Biochemist: The target is a DUF7683 domain-containing protein, with this sequence: MVEIERYIAVFNRDGFGDEFLVQELPLPDIPLLELQKLFSIAGDNPMYDCYPITIANVSFFKKWVDQEFNFERYEYFLECSAKS

The starting binder is a nanobody, numbered sequentially along its chain: QVQLVESGGGLVQAGGSLRLSCAASGRTSSIPSMGWFRQAPGKEREFVAAIAWSIGRTYYADSVKGRFTISRDNAKNTVYLQMNSLKPEDTAVYYCAAAEFAGRGAREDQYAYWGQGTQVTVSS

Structure prediction before any mutation:
């Protein structure tokens, strides 16, 4: 069985360092339907890709993480990975 | 069921350039991430570069930053590795790999599909 996990990946923007991952912010098991609605993704898409978190959708994620977002310095993505 | 075929390997002098290609076929809509790994004789396979397909986010090993560039051509289902300023230490078999999840693209265990490898030899 393949178990997955979702998290917010935080990357430096150009001019503030490398584009390498700075931090991963863990997320609880958010219902897939809620994520699909947020990103306008079809119901048969399991959302295994990465999805940008922006000023337009960040309020949804603030319900799940106690994190201050700084979009001038960082880019944020919802990511999916197999559990190790 | 995804098949990956690498090409573009060969012999090049130190300081030279090569461009590797990896053509994906089969059920390619299920692979949001692709990457390159390499294995030199007597060494463990190591991460080189990866790209998240839909948004083009890239990752590089420290040893290749500034010299190698990973890119994609969505229309051709092909990923490229442009290798500049090549060194003898870059000599290895280069493997293309594809993952079913976009996250953690530097980790070998995230990749389900692998190509056969293409030899790159950098002479001094």
């Amino acid at each position: 069985m393949v178990e997955i996990e979702r998290y917010i990946a935080v990357f430096n923007r150009d001019g503030f360092g490398d584009e390498f991952l700075v931090q991963e912010l863990p997320l609880p098991d958010i219902p897939l339907l809620e994520l699909q609605k947020l990103f306008s993704i079809a119901g048969d898409n399991p959302m295994y890709d990465c999805y940008p978190i922006t000023i337009a959708n960040v309020s949804f994620f603030k319900k799940w993480v106690d994190q201050e977002f700084n979009f001038e310095r960082y880019e944020y993505f919802l990511e999916c990975s197999a559990k190790s | 069921q995804v098949q990956l075929v690498e090409s573009g390997g060969g012999l090049v002098q130190a300081g030279g350039s090569l461009r590797l290609s990896c053509a994906a076929s089969g059920r390619t809509s299920s692979i949001p991430s692709m990457g390159w790994f390499r294995q030199a004789p007597g060494k463990e396979r190591e991460f080189v570069a990866a790209i998240a397909w839909s948004i083009g986010r890239t990752y590089y090993a420290d040893s290749v930053k500034g010299r190698f560039t990973i890119s994609r051509d969505n229309a051709k289902n092909t990923v490229y590795l442009q290798m500049n300023s090549l060194k003898p230490e870059d000599t290895a078999v280069y493997y293309c790999a594809a993952a079913e999840f976009a996250g953690r693209g530097a980790r070998e265990d995230q990749y389900a599909y692998w190509g056969q490898g293409t030899q790159v030899t950098v002479s001094s």

Structural biologist: All structures and outcomes here come from computation, not measurement.

Biochemist: Binder T58 grazes target E19, and G103 in CDR3 shares a backbone hydrogen bond with target C80. True or false: T58S+G103Q changes predicted binding very little compared with our reference, the starting design.

Structural biologist: False; predicted binding deteriorates sharply, and no reliable bound arrangement emerges. Glycine lets backbones approach closely, so glutamine may crowd the pairing, though T58S could contribute.

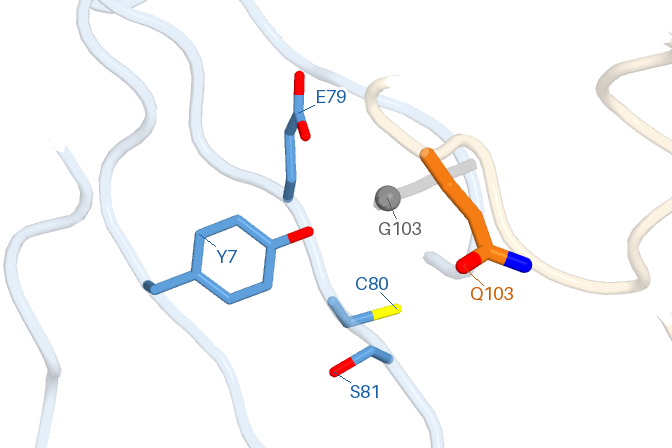
G103Q is shown with the old side chain gray, the new one orange, and target Y7, E79, C80 and S81 blue. Dashes in these pictures mark polar contacts in a single prediction; a bond that most other predictions lack is treated as absent in the text.

Biochemist: Binder R107 skims target S84, D109 has no stable partner, and Q110 hydrogen-bonds to the backbone of target A82. How does predicted affinity change with R107I+D109E+Q110E?

Structural biologist: Predicted affinity falls. Binder I107 and E109 make no lasting contact, and E110 only brushes target S81 and A82. Glutamate lacks glutamine's hydrogen-bond donor, which may be part of the cost.

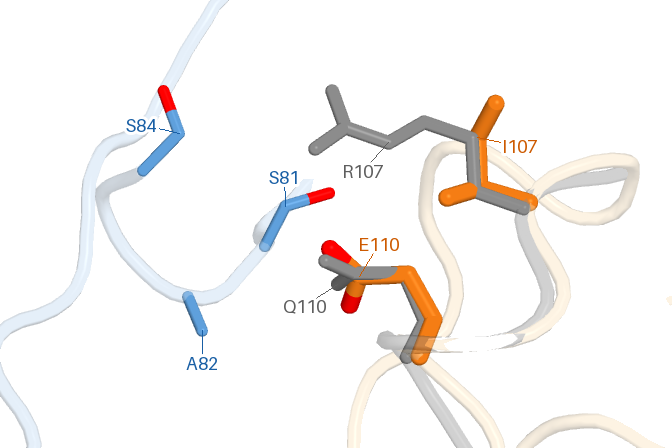
Q110E and R107I are shown with target S81, A82 and S84.

Biochemist: Binder Y59 rests on target F11 and hydrogen-bonds to E79. Binder R104 forms salt bridges with target E5 and E24 and contacts Y7 and S81. Is Y59L+R104S+Q110L, which also replaces target A82's partner, likely to gain or lose affinity?

Structural biologist: Likely to lose it. Binder L59 merely grazes target F20 and L21, S104 has no stable contact, and L110 leans on target A82 without a hydrogen bond. Binder R107 picks up that bond, but probably cannot offset the lost polar contacts.

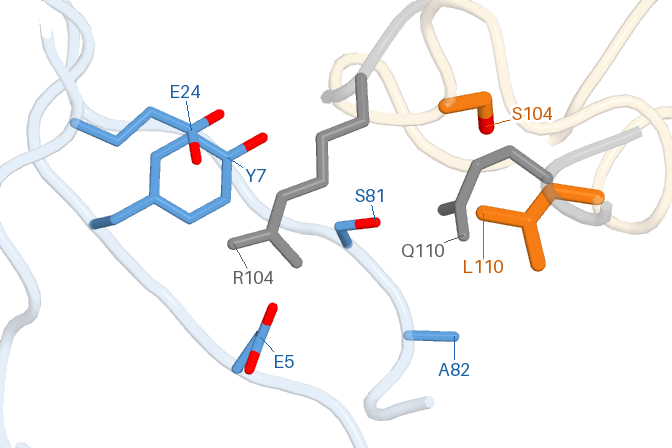
R104S and Q110L are shown with target E5, Y7, E24, S81 and A82.

Biochemist: Binder I55 lies against target C50 and F77, and F101 sits among target V2, I4, Y48, C80, S81 and A82. What does I55V+F101S do to binding strength?

Structural biologist: Predicted strength decreases greatly, and the binder cannot be placed with confidence. Losing phenylalanine's broad nonpolar surface seems more damaging than shortening isoleucine, but this design cannot separate them.

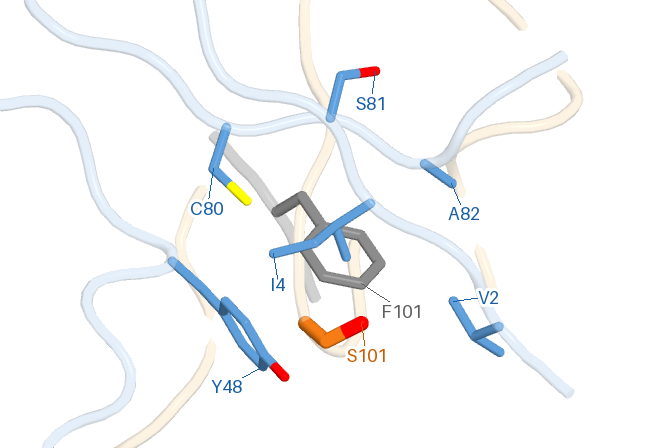
F101S is overlaid on the reference pose with target V2, I4, Y48, C80, S81 and A82.

Biochemist: Binder P32 in CDR1 touches target D49, while T58 skims target E19 and G103 pairs with target C80. Is the binder improved by P32Y+T58R+G103V?

Structural biologist: It appears not; predicted binding worsens. Binder Y32 contacts target Y48 and D49, and R58 still skims E19, but V103 loses the backbone bond. Neighbouring R104 loses its bonds to target E5 and Y7, suggesting that branched valine displaces the loop.

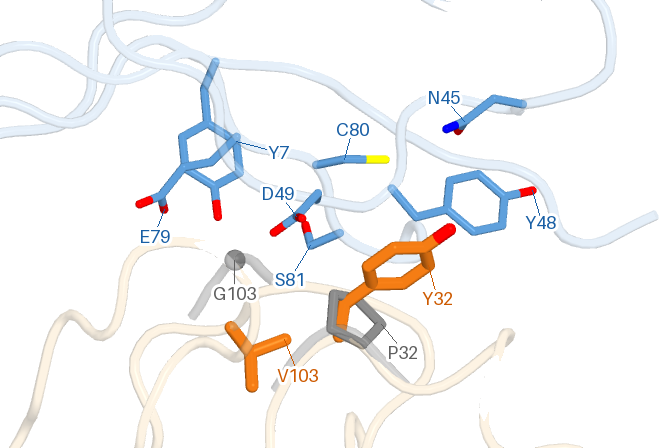
P32Y and G103V are shown with target Y7, N45, Y48, D49, E79, C80 and S81.

Biochemist: Binder S29 has no regular partner, A102 pairs backbones with target Y48 and touches D49 and C50, and Q110 bonds to target A82. True or false: S29F+A102S+Q110K changes binding very little.

Structural biologist: False; modelled binding deteriorates. Binder F29 reaches target N45 and P46, and S102 adds hydrogen bonds to the target backbone. However, binder K110 disengages, Y59 loses target E79, and R104 loses target E5. Such losses may outweigh the gains.

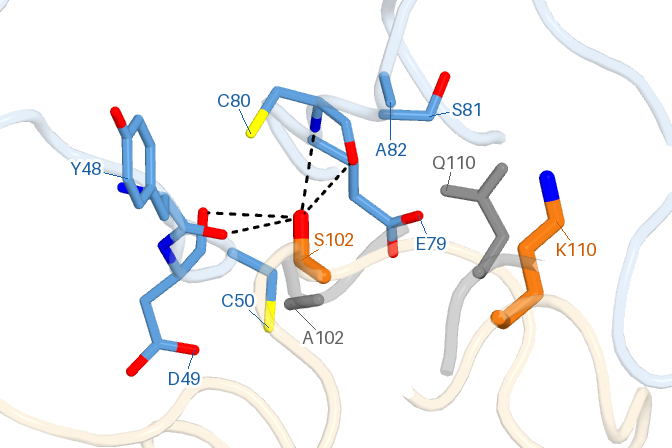
A102S and Q110K are shown with target Y48, D49, C50 and E79 through A82.

Biochemist: Binder S54 hydrogen-bonds to target D49, Y59 meets target F11 and E79, and A102 lies along target Y48 to C50. Describe the change in predicted affinity from S54L+Y59N+A102V.

Structural biologist: Predicted affinity falls steeply. Binder L54 still contacts target D49 and V102 keeps alanine's contacts, while N59 only brushes target F20. Losing tyrosine's ring and hydroxyl may matter, but the contacts do not fully explain so large a drop.

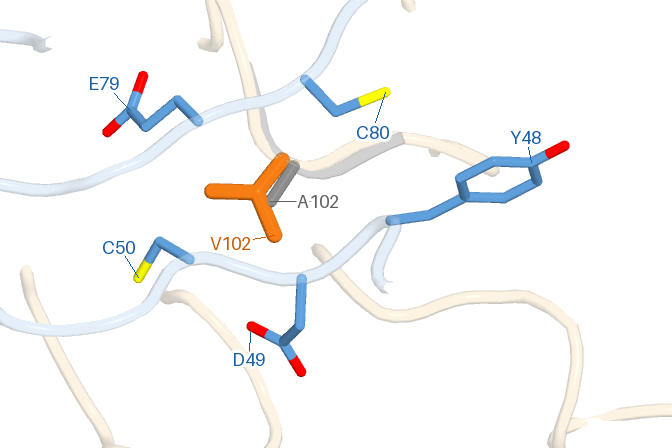
A102V is shown with target Y48, D49, C50, E79 and C80.

Biochemist: Binder R57 lies across target F11 and F77 and forms a salt bridge with E75. Binder Y59 also meets F11, and R104 pairs with target E5 and E24. Should R57V+Y59N+R104E gain or lose affinity?

Structural biologist: It is expected to lose a great deal, with no dependable complex. Glutamate at 104 would face the target's acids, so repulsion plausibly compounds the loss of CDR2 packing.

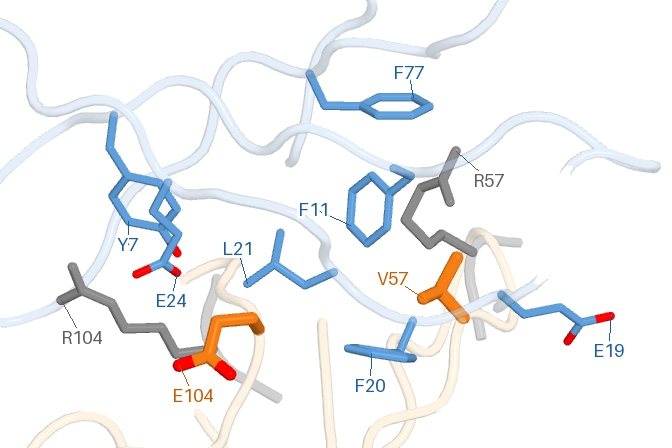
R104E and R57V are shown with target Y7, F11, E19, F20, L21, E24 and F77.

Biochemist: Y59L+R104E keeps binder R57 while replacing the tyrosine on target F11 and the arginine facing target E5 and E24. What is the impact on binding strength?

Structural biologist: Computed strength decreases sharply, again without a trustworthy pose. The earlier design containing Y59L+R104S suffers less, suggesting that reversing the charge costs more than removing it, although that design also carries Q110L.

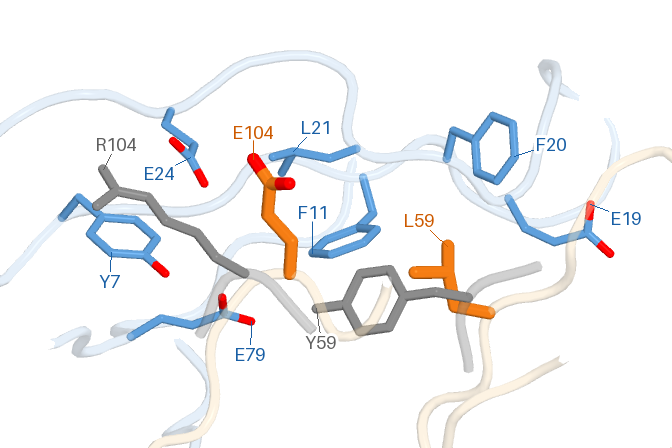
R104E and Y59L are shown with target Y7, F11, E19, F20, L21, E24 and E79.

Biochemist: Binder S29 lacks a stable contact, A52 grazes target C50, and A102 adjoins target Y48 to C50. Does S29D+A52I+A102S improve the binder?

Structural biologist: It appears so; predicted binding improves, and this becomes the reference. Binder D29 stays unengaged and I52 skims target D49 and C50. Binder S102 pairs backbones with target Y48 and C80, while its hydroxyl bonds to the backbone of D49, C50 and C80. A small polar side chain seems to suit this spot, though A102S also occurs in a losing design, so context matters.

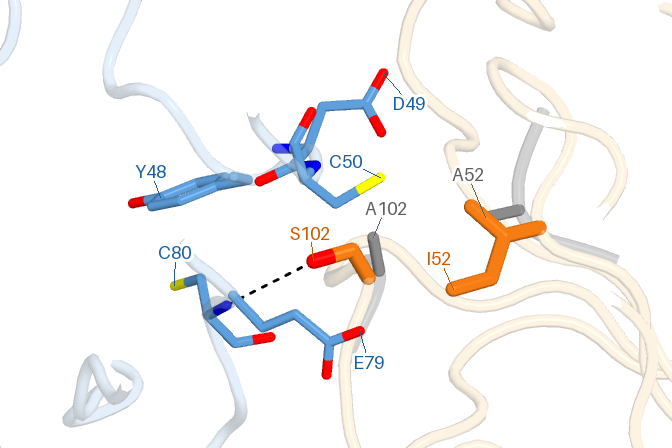
A102S and A52I are shown with target Y48, D49, C50, E79 and C80.

Biochemist: In this reference, binder I52 skims target D49 and C50, G103 bonds to target C80 and S81, and R107 to target S84. True or false: I52L+G103F+R107Q changes binding very little.

Structural biologist: False; predicted binding deteriorates severely, leaving no credible placement. Every design replacing G103 fares worse, consistent with too little room for a side chain, although none changes it alone.

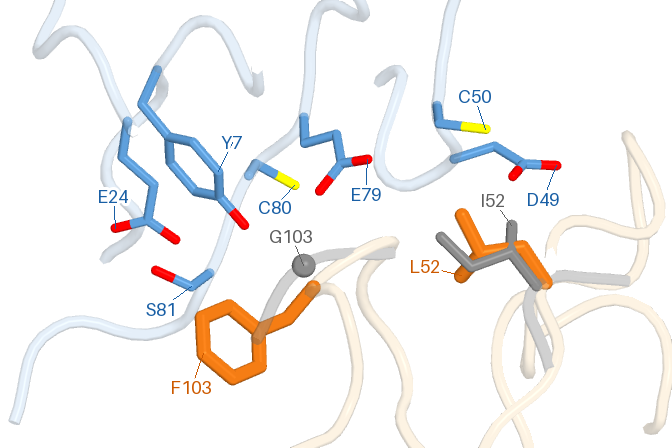
G103F and I52L are shown with target Y7, E24, D49, C50, E79, C80 and S81.

Biochemist: Binder S33 in CDR1, and G105 and E108 in CDR3, have no persistent target contacts. How does predicted affinity respond to S33G+G105L+E108Q?

Structural biologist: Predicted affinity rises, making this the reference. The new residues do not engage the target either. Binder R57 switches its salt bridge from target E75 to E79, but that also happens in losing designs. The contacts leave this gain unexplained.

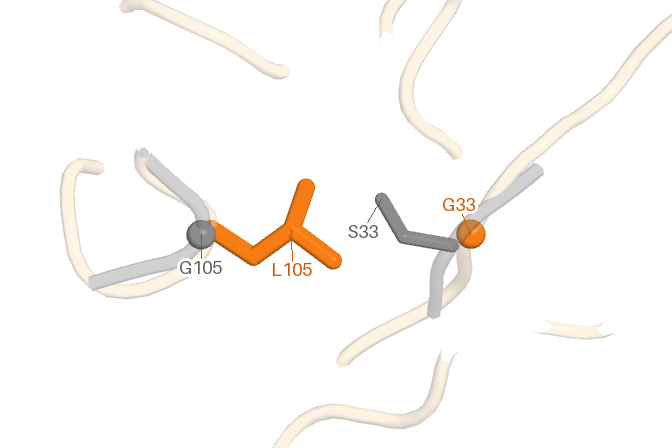
The binder substitutions S33G and G105L are shown in close-up.

Biochemist: Binder E100 brushes target Y48, while S30 and A106 have no regular partners. Is S30I+E100V+A106T likely to gain or lose affinity?

Structural biologist: Likely neither; predicted affinity holds, and the reference stays. Binder V100 still brushes target Y48, and I30 and T106 remain unengaged, which fits tolerant positions at the margin.

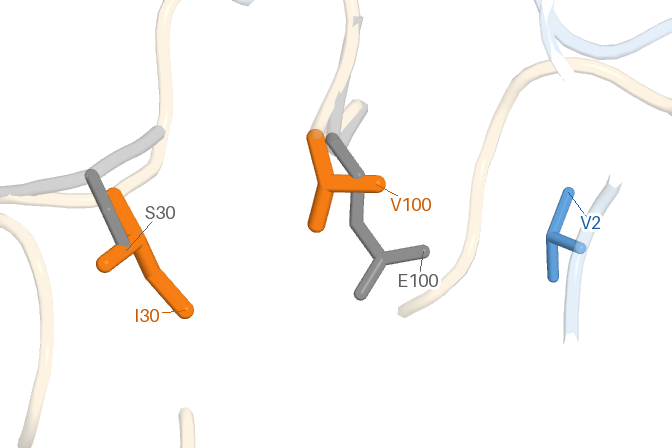
E100V and S30I are shown with target V2.

Biochemist: Binder P32 now rests against target Y48 and D49, and A106 remains unengaged. What does P32M+A106T do to binding strength?

Structural biologist: Predicted strength increases, and both substitutions join the reference. Binder M32 keeps proline's partners, T106 makes no lasting contact, and I52 settles against target C50, though the S102 hydroxyl loses target C80. Flexible methionine may fit this target loop better. A106T also appears in the preceding neutral design, which points toward P32M without isolating it.

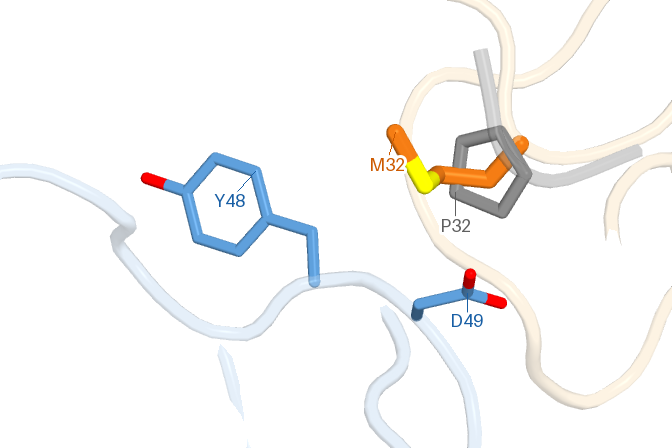
P32M is shown with target Y48 and D49.

Biochemist: Binder S30 has no stable partner, M32 contacts target Y48 and D49, and Q110 both touches and hydrogen-bonds to target A82. Is the binder improved by S30I+M32A+Q110R?

Structural biologist: It appears not; predicted binding worsens greatly. Binder I30 stays unengaged, A32 scarcely reaches its partners, and R110 hydrogen-bonds to target S81 and A82. Target C50 loses its packing with binder I52 and its hydrogen bond with binder S102. A looser fit around that target loop is a plausible cause, though Q110R may contribute.

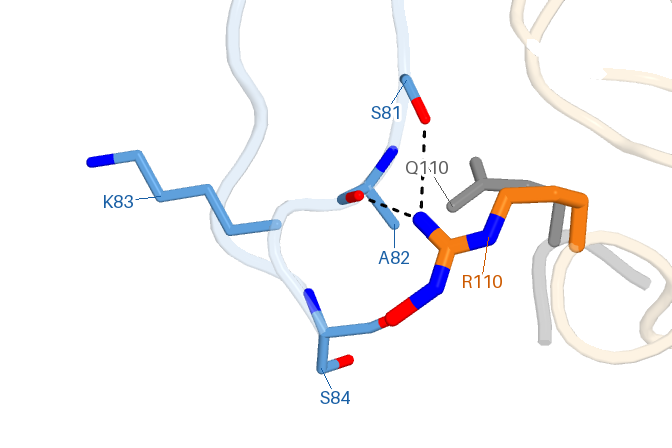
Q110R is shown with target S81, A82, K83 and S84.

Biochemist: Binder I55 contacts target C50 and F77, while R57 lies against target F11, F20 and F77 and pairs with E79. Describe the change in predicted affinity from I55D+R57N.

Structural biologist: Predicted affinity falls sharply, with no reliable bound structure. Aspartate would put charge against a nonpolar patch, and asparagine lacks arginine's reach and positive charge, so either could be responsible.

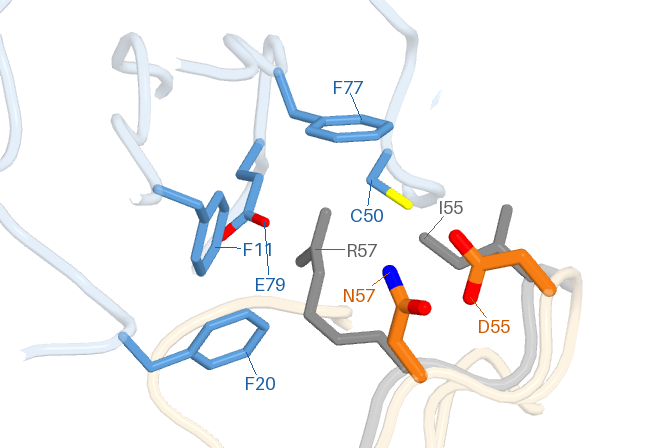
R57N and I55D are overlaid on the reference pose with target F11, F20, C50, F77 and E79.

Biochemist: Which design is best overall?

Structural biologist: The one carrying S29D+P32M+S33G+A52I+A102S+G105L+A106T+E108Q. It has a confidently modelled interface and is predicted to bind far better than the start: QVQLVESGGGLVQAGGSLRLSCAASGRTDSIMGMGWFRQAPGKEREFVAAIIWSIGRTYYADSVKGRFTISRDNAKNTVYLQMNSLKPEDTAVYYCAAAEFSGRLTRQDQYAYWGQGTQVTVSS

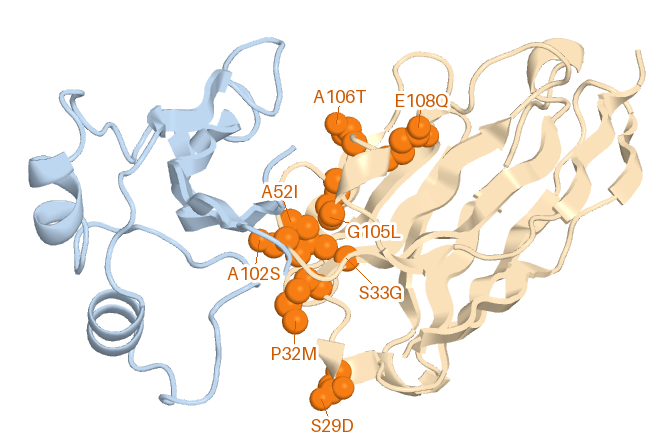
The final complex shows the target in pale blue and the binder in pale orange, with side chains that differ from the start as orange spheres.

Biochemist: What does this target want from a binder?

Structural biologist: The predictions favor a CDR3 whose backbone pairs with target Y48 and C80. That means a large aromatic at binder 101, a small residue such as serine at 102, and glycine at 103. Arginine at 104 complements target E5 and E24, and glutamine at 110 bonds to the backbone of target A82.

In CDR2, they favor nonpolar I52 and I55 against target C50, a small hydrogen-bonding S54 beside target D49, and R57 and Y59 across target F11 and F20, with the arginine reaching target E79. In CDR1, methionine at 32 suits target Y48 and D49.

They disfavor side chains at binder 103, acids at 55 or 104, shrinking 32, 57, 59 or 101, and replacing Q110. Since the substitutions all come in groups, each of these preferences remains an inference.